The target is a tautomerase family protein from Gammaproteobacteria.

Target sequence: MPLLTFDLIEGRTEQEIKTLLDAAHRAVLRAFEVPERDRYQIVHENKAHHMVIDDTGLGLTRSRDLVVVRVYTSPRSEAQKQRFFAILQGELAEHCGLSGDDLMVSIISNQKGDWSFGRGVAQYLTGDL

Starting minibinder sequence: MKSYRSPLEWALHELTVEAFDLADRAERRGESPETVQFYLSLGQFFARLHAAAERARQAREAQ

Structure prediction before any mutation:
């Protein structure tokens, strides 16, 4: 089920965005063990001055390659979440050359009953999923 | 310009993922909370080492 939103500063090509989205989906599959077809991704390309993401006092060097990811999913354990943070960092570094200083991730947990994939039906509550 | 991950960073990354995988498996098997926490702490330690190694490499490349 996970829905991911990606806030980027504009400037990447279509192929670079495709590579980023493919890498992120591999991370979801590896960390959360969901069906390969459970791919829900939205990219927001922003002007640089519309994104204000400071270093959080950690000494991070954010660049124009900054990627902020919000992950909406059913509850995951602390082990699964930390594994996901590591796997996502690795996938984006390997395939996109993204510095760890440029990746910020927030997981927003909800319940299976909070999802409707279409037709106005809550498919997890009806048993269709 | 994209940075190339060093062999040290690759090793630390693999240890990070393995440690959190061990924590997840331990939790699913119902092992003690102390065992799960040990693997979580180990993974967090390796993740911090990986981050430090990445920053050190990037600083050298910026010179």
């Amino acid at each position: 089920m996970p829905l991911l939103t990606f806030d980027l500063i504009e400037g990447r090509t279509e192929q670079e965005i495709k590579t980023l989205l493919d890498a992120a989906h591999r991370a979801v599959l590896r960390a959360f063990e969901v069906p390969e077809r459970d791919r829900y991704q939205i990219v927001h390309e922003n002007k640089a001055h519309h994104m204000v993401i400071d270093d959080t006092g950690l000494g991070l060097t954010r660049s124009r390659d900054l990627v902020v990811v919000r992950v909406y999913t059913s509850p995951r354990s602390e082990a699964q979440k930390q594994r996901f943070f590591a796997i996502l960092q690795g996938e984006l570094a390997e395939h996109c050359g993204l510095s760890g200083d440029d990746l910020m991730v927030s997981i927003i947990s909800n319940q299976k009953g909070d999802w409707s994939f279409g037709r106005g039906v809550a498919q997890y509550l009806t048993g269709d999923l | 310009m994209k940075s190339y991950r060093s062999p040290l960073e690759w090793a630390l990354h693999e240890l990070t993922v393995e440690a959190f995988d061990l924590a997840d498996r331990a939790e699913r098997r119902g092992e003690s909370p102390e065992t799960v926490q040990f693997y979580l702490s180990l993974g967090q330690f390796f993740a911090r080492l990986h981050a430090a190694a990445e920053r050190a490499r990037q600083a050298r490349e910026a010179q």

All the structures and binding changes described here are computed predictions, and none has been confirmed by measurement.

Which is predicted to bind more strongly, the starting binder or a design carrying F20L and L40M?

Prediction: The starting binder. L20 still rests against the target's Q82 and R83, and M40 reaches beyond target A79 to E78 and Q82. Elsewhere, binder E54 gains a hydrogen bond to target S99, while binder Q44 loses its packing against Q82. Methionine's longer reach may not make up for the lost aromatic ring, but the two substitutions cannot be judged separately.

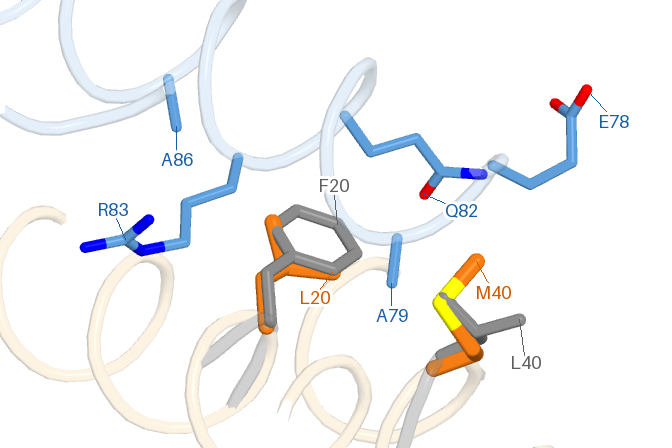
F20L and L40M, with old side chains in gray, new ones in orange, and target residues including A79, Q82 and R83 in blue. Only one of the repeated predictions is pictured each time, with dashes for its possible hydrogen bonds; the text follows the consensus of the predictions, so the two can differ.

Is Q58K expected to raise or lower affinity?

Prediction: Neither. On the binder's second helix, lysine makes a hydrogen bond to target S99 just as glutamine does, so one polar side chain seems to stand in for the other. Binder Y4 also picks up a contact with target G97, but the starting design stays in place.

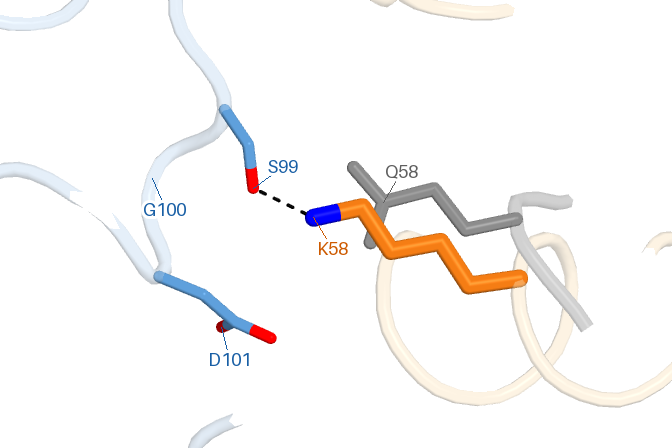
Q58K beside target S99, G100 and D101.

If the binder carried R5E and E27K, would its modelled binding get stronger?

Prediction: No, it would be far weaker. In the starting design, R5 in the binder's opening loop grazes target Q89, G90 and A93, and E27 on the first helix forms a hydrogen bond with target S77. With both charges reversed, the binder cannot be placed reliably on the target. Losing the S77 bond may contribute, though either reversal could be responsible.

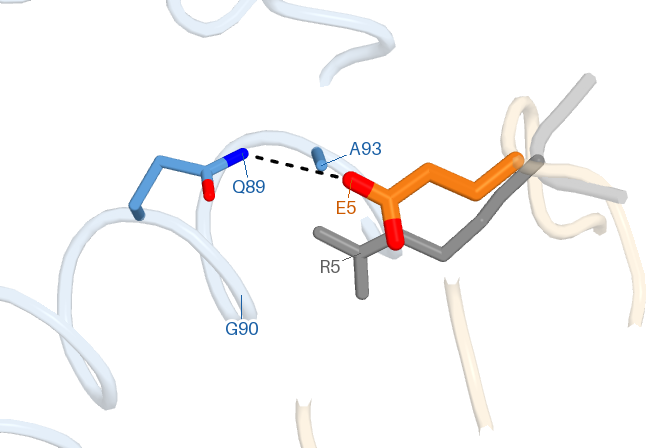
R5E with target Q89, G90 and A93.

How does a design with D21I and A23L rank against the starting binder?

Prediction: Far below it. Binder D21 normally forms a salt bridge with target R83, and the small A23 just brushes target A79. Isoleucine cannot pair with a positive charge, and leucine needs more room than alanine. Either could explain the drop, but the modelled complex is too uncertain to tell.

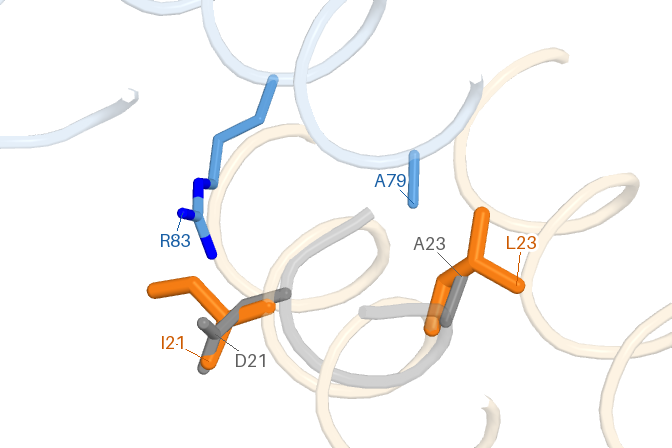
D21I and A23L near target A79 and R83.

Should we expect R5T to enhance affinity or reduce it?

Prediction: It makes little difference and is not kept. Threonine gives up arginine's faint contact with target Q89, G90 and A93 and finds no lasting partner of its own. This suggests that the arginine, charge included, contributes little here.

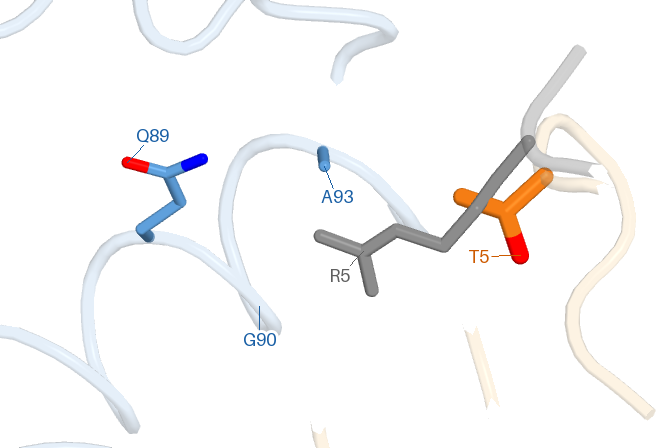
R5T alongside target Q89, G90 and A93.

Would L40T strengthen the predicted binding?

Prediction: No, it would weaken it. L40, on the binder's second helix, lies against target A79, whereas threonine only skims target Q82. A shorter, more polar side chain probably cannot cover the alanine's methyl group as leucine does.

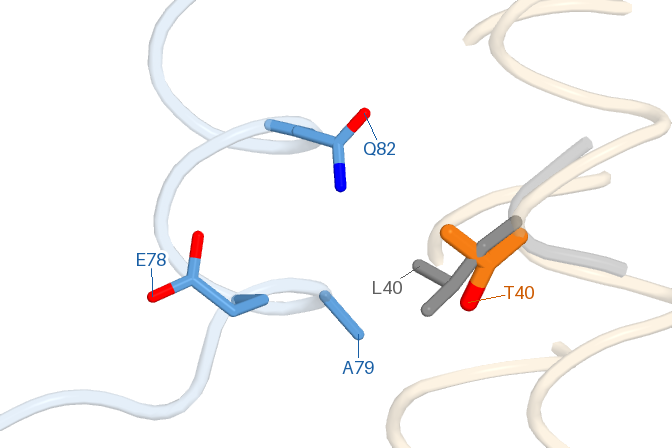
L40T with target E78, A79 and Q82.

Which should bind more tightly in the model, a design with F20G and D21S or the starting binder?

Prediction: The starting binder, by a wide margin. The substitutions remove both the ring that lies against target Q82 and R83 and the charge that pairs with R83, and no dependable binding arrangement emerges. Glycine also tends to loosen helices, so the damage may extend to the binder's own fold.

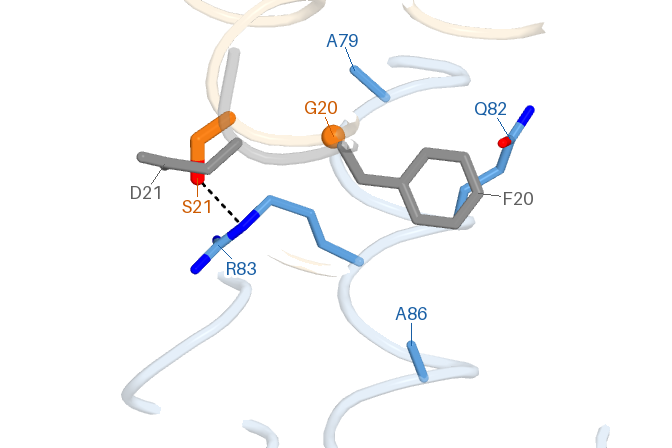
F20G and D21S with target A79, Q82, R83 and A86.

Is E54K expected to help or hurt affinity?

Prediction: It hurts. Binder E54 accepts a hydrogen bond from the backbone of G100 in a target loop. Lysine's side chain cannot act as an acceptor and makes no stable contact, and the nearby bond from binder Q58 to target S99 disappears too. The glutamate seems to help hold this end of the second helix against the loop.

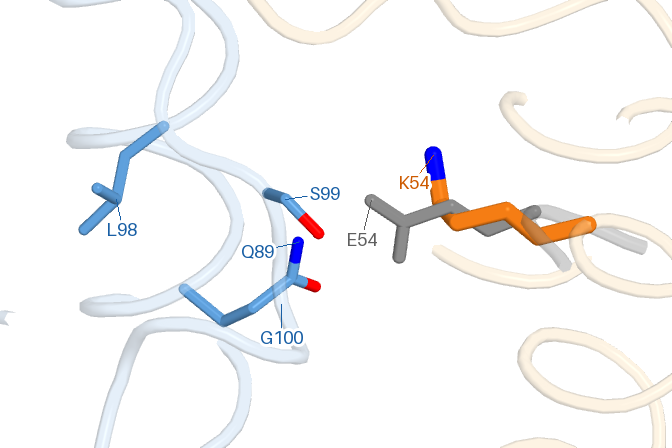
E54K near target Q89, L98, S99 and G100.

If the binder carried F20W, would its computed binding improve?

Prediction: No, it would fall sharply. Phenylalanine fits against target Q82 and R83, but with tryptophan there is no trustworthy model of the complex. Being aromatic is evidently not enough, and the larger double ring may simply not fit.

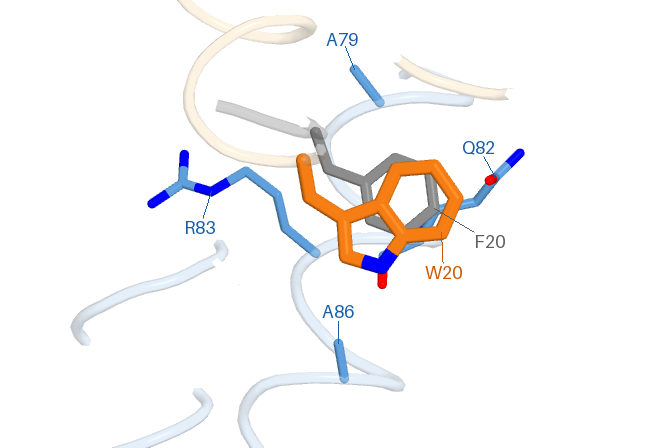
F20W among target A79, Q82, R83 and A86.

Set V17L and D24W against the starting binder: which has the higher predicted affinity?

Prediction: They look equivalent, so neither substitution is kept. L17 retains valine's contact with target I87 and adds A86. W24 replaces a negative charge close to the target's negative E33 and spreads over E33, Q80 and R83. Both changes look helpful, and the contacts do not explain the lack of a gain.

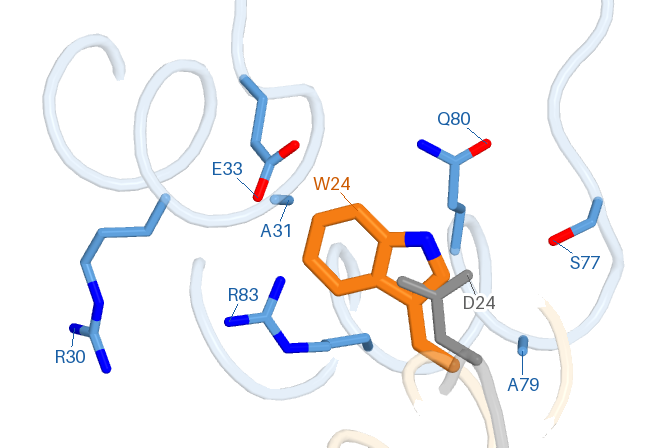
D24W with surrounding target residues, including E33, Q80 and R83.

Are H13W and E61Q together expected to increase or decrease affinity?

Prediction: They increase it, making this the best design so far, and both carry forward. On the binder's first helix, H13 has only glancing contact with target A86, I87 and G90. W13 forms a hydrogen bond to the backbone of A86 and settles over G90, where the absence of a side chain probably leaves room for a broad ring. Binder position 61 has no consistent target contact before or after. That points toward W13, although this design does not separate the two.

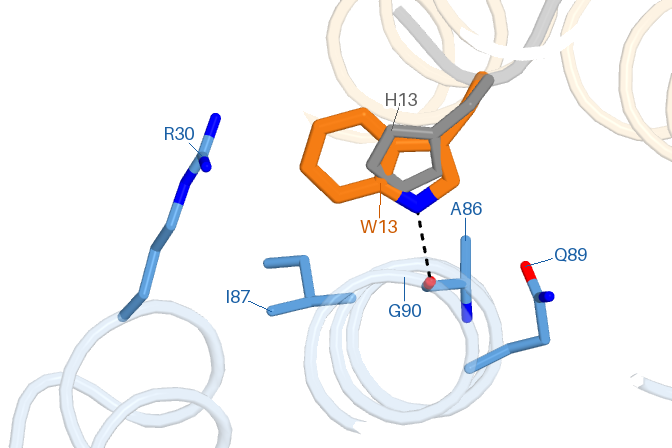
H13W with target A86, I87, Q89 and G90.

Would W13L make this new design bind more strongly in the model?

Prediction: No, binding would weaken, so W13 stays. Leucine touches target A86 but loses the backbone hydrogen bond and the contact with G90. Meanwhile, binder T16 gains a contact with A86 and binder D24 is no longer close to target E33, but these do not compensate. Tryptophan's flat ring and NH donor appear to matter here.

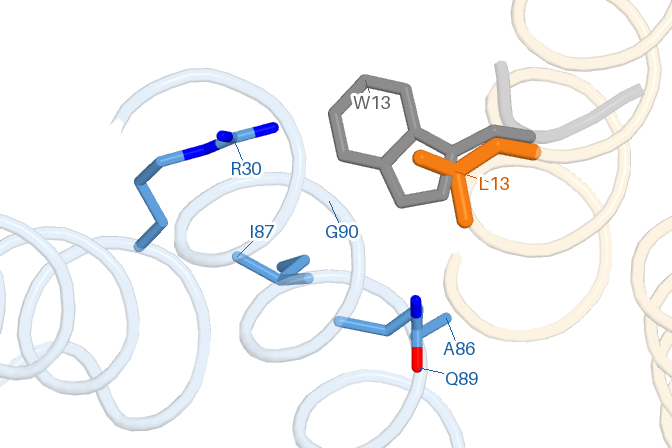
W13L beside target A86, I87 and G90.

Which ranks higher for predicted binding, a design with K2S and D24N or the best design so far?

Prediction: The best design so far. In that model binder K2 has no regular partner, whereas S2 meets target E94. N24 removes the like charge near target E33 but makes only faint contact with S77, A79 and Q80. Binder Y4 and L40 also gain contacts with target G97 and E78, respectively. Nothing in these changes clearly accounts for the loss.

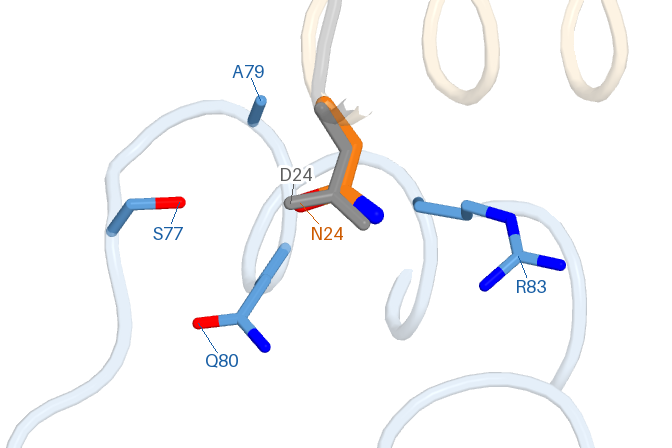
D24N with target S77, A79, Q80 and R83.

Is R5W expected to be affinity-enhancing or affinity-reducing?

Prediction: Enhancing, and it joins the best design so far. Arginine, which by now rests on target G90 and A93, gives way to a ring that covers Q89 as well. The rest of the binder's opening loop also engages: the M1 backbone forms a hydrogen bond with target D65, while S3 makes a backbone-to-backbone hydrogen bond with target G97 and leans on S99. Since threonine brought no gain at position 5, a broad surface that anchors the loop is a plausible explanation.

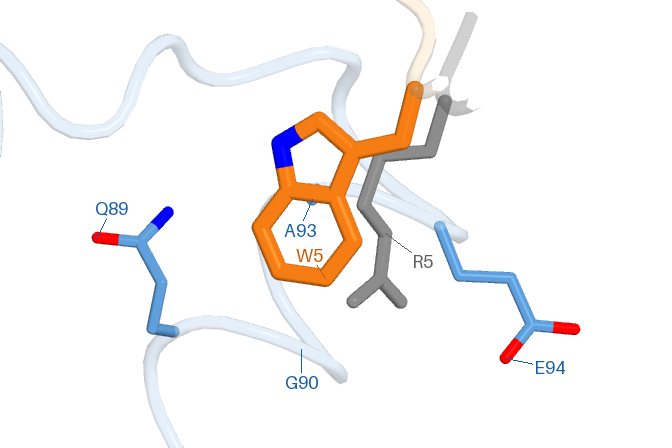
R5W with target Q89, G90, A93 and E94.

If the binder carried D24I, would its predicted binding get stronger?

Prediction: Yes, and this substitution is kept too. Aspartate makes only marginal contact with target S77, A79 and Q80, while isoleucine nestles against A79, Q80 and R83. A compact hydrophobic side chain probably suits the alanine and the carbon stems of the glutamine and arginine. Asparagine may be too polar for that role and tryptophan too bulky, though each was tried alongside another substitution.

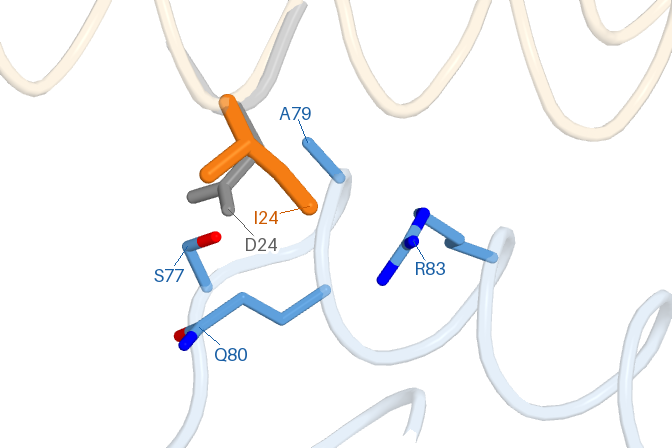
D24I among target S77, A79, Q80 and R83.

How does S3N compare with the best design so far in computed binding?

Prediction: They are about level, and S3 stays. Asparagine preserves the backbone bond to target G97 and the contact with S99. It adds packing against G97 and L98 and a hydrogen bond to the L98 backbone, while binder W10 loses touch with target G90. The backbone pairing, which either residue supplies, may be what counts.

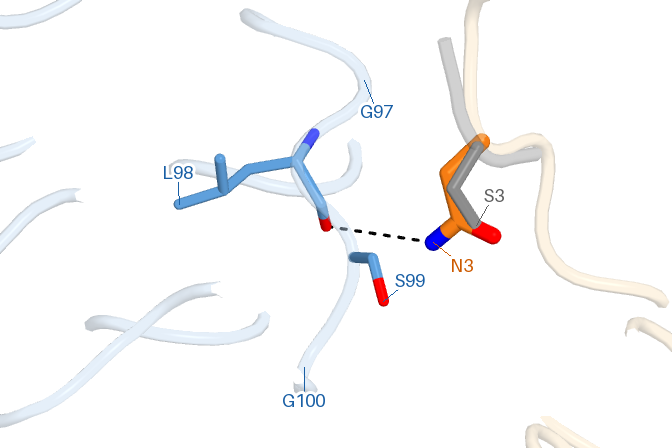
S3N along target G97, L98, S99 and G100.

Is Q58K expected to raise or lower affinity when added to the best design so far?

Prediction: Neither, as before, so Q58 remains. Lysine keeps the hydrogen bond to target S99 and this time adds a salt bridge to D101, while binder K2 loses a contact with target G97. Surface salt bridges often yield little because both charges are already well served by water, which may be the case here.

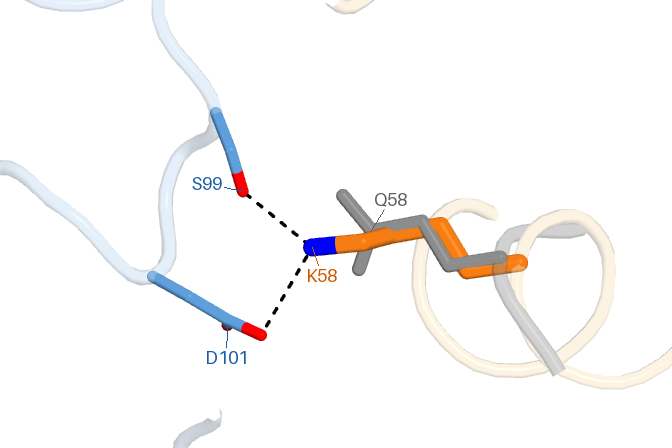
Q58K with target S99 and D101.

Would V17I tighten the modelled binding?

Prediction: No, it would stay about the same, and V17 is retained. Isoleucine holds on to target I87 and also reaches R83. The two side chains are similarly branched and hydrophobic, and valine seems to provide the useful contact already.

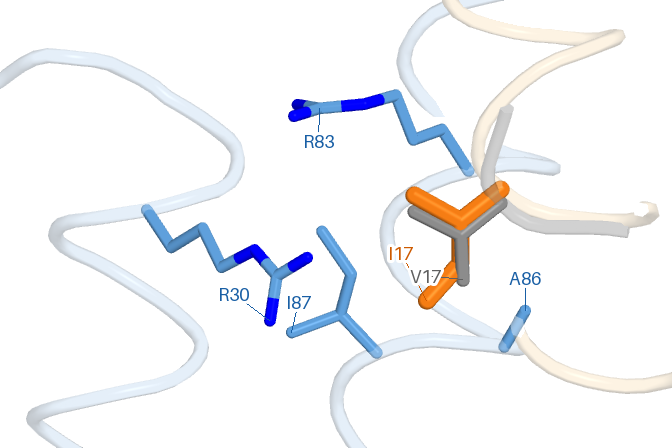
V17I near target R30, R83, A86 and I87.

Which is predicted to bind more strongly, a design with V17F or the best design so far?

Prediction: The best design so far. Phenylalanine contacts target I87 just as valine does, with no new partner for its extra bulk, although binder K2 gains a hydrogen bond to the backbone of target C96. The ring may crowd the site, but the contacts alone do not explain the decline.

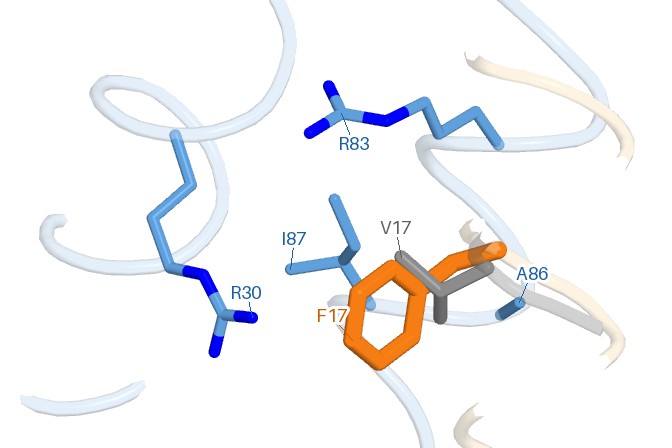
V17F with target R30, R83, A86 and I87.

The best design overall carries R5W, H13W, D24I and E61Q. It is predicted to bind far better than the starting design, and its interface is modelled with confidence.

Final sequence: MKSYWSPLEWALWELTVEAFDLAIRAERRGESPETVQFYLSLGQFFARLHAAAERARQARQAQ

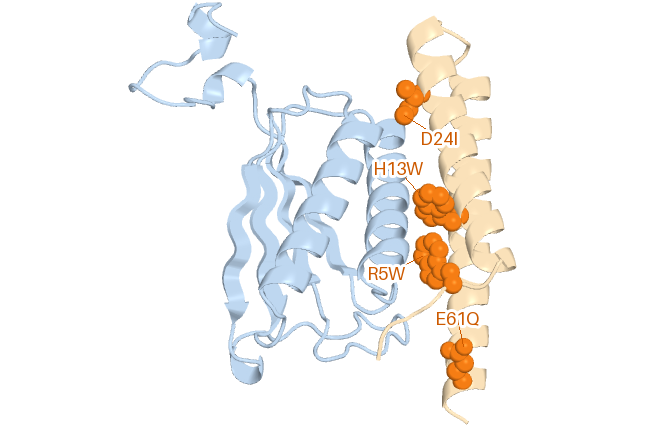
The final complex, with the target in pale blue, the binder in pale orange, and side chains that differ from the start as orange spheres.

For this target, the predictions favor a binder that covers the target helix from A79 to E94 with hydrophobic side chains sized to each spot. Tryptophans suit binder positions 5 and 13, where they join W10 around target G90, and W13 adds a hydrogen bond to the backbone of target A86. Moderate aliphatic side chains suit the binder at position 17 (valine or isoleucine, against target I87), position 24 (isoleucine, against target A79, Q80 and R83) and position 40 (leucine, against target A79). Position 20 favors phenylalanine against target Q82 and R83, as every design that replaces it fares worse.

Around that core, the favored design keeps its polar links. Binder D21 and R28 form salt bridges with target R83 and E33, respectively, and binder E27, Q44, E54 and Q58 form hydrogen bonds with target S77, Q82, G100 and S99, in that order. The binder's backbone at position 3 pairs with that of target G97. Position 3 tolerates asparagine, and position 58 tolerates lysine.

The predictions argue against extra aromatic bulk at binder positions 17 and 20, leucine at 13, a small polar residue at 40 and a charge reversal at 54. Designs that give up D21 or E27 also fare much worse, though each carries a second substitution. Extra contacts alone are a poor guide, since several designs gain them with no improvement in predicted binding.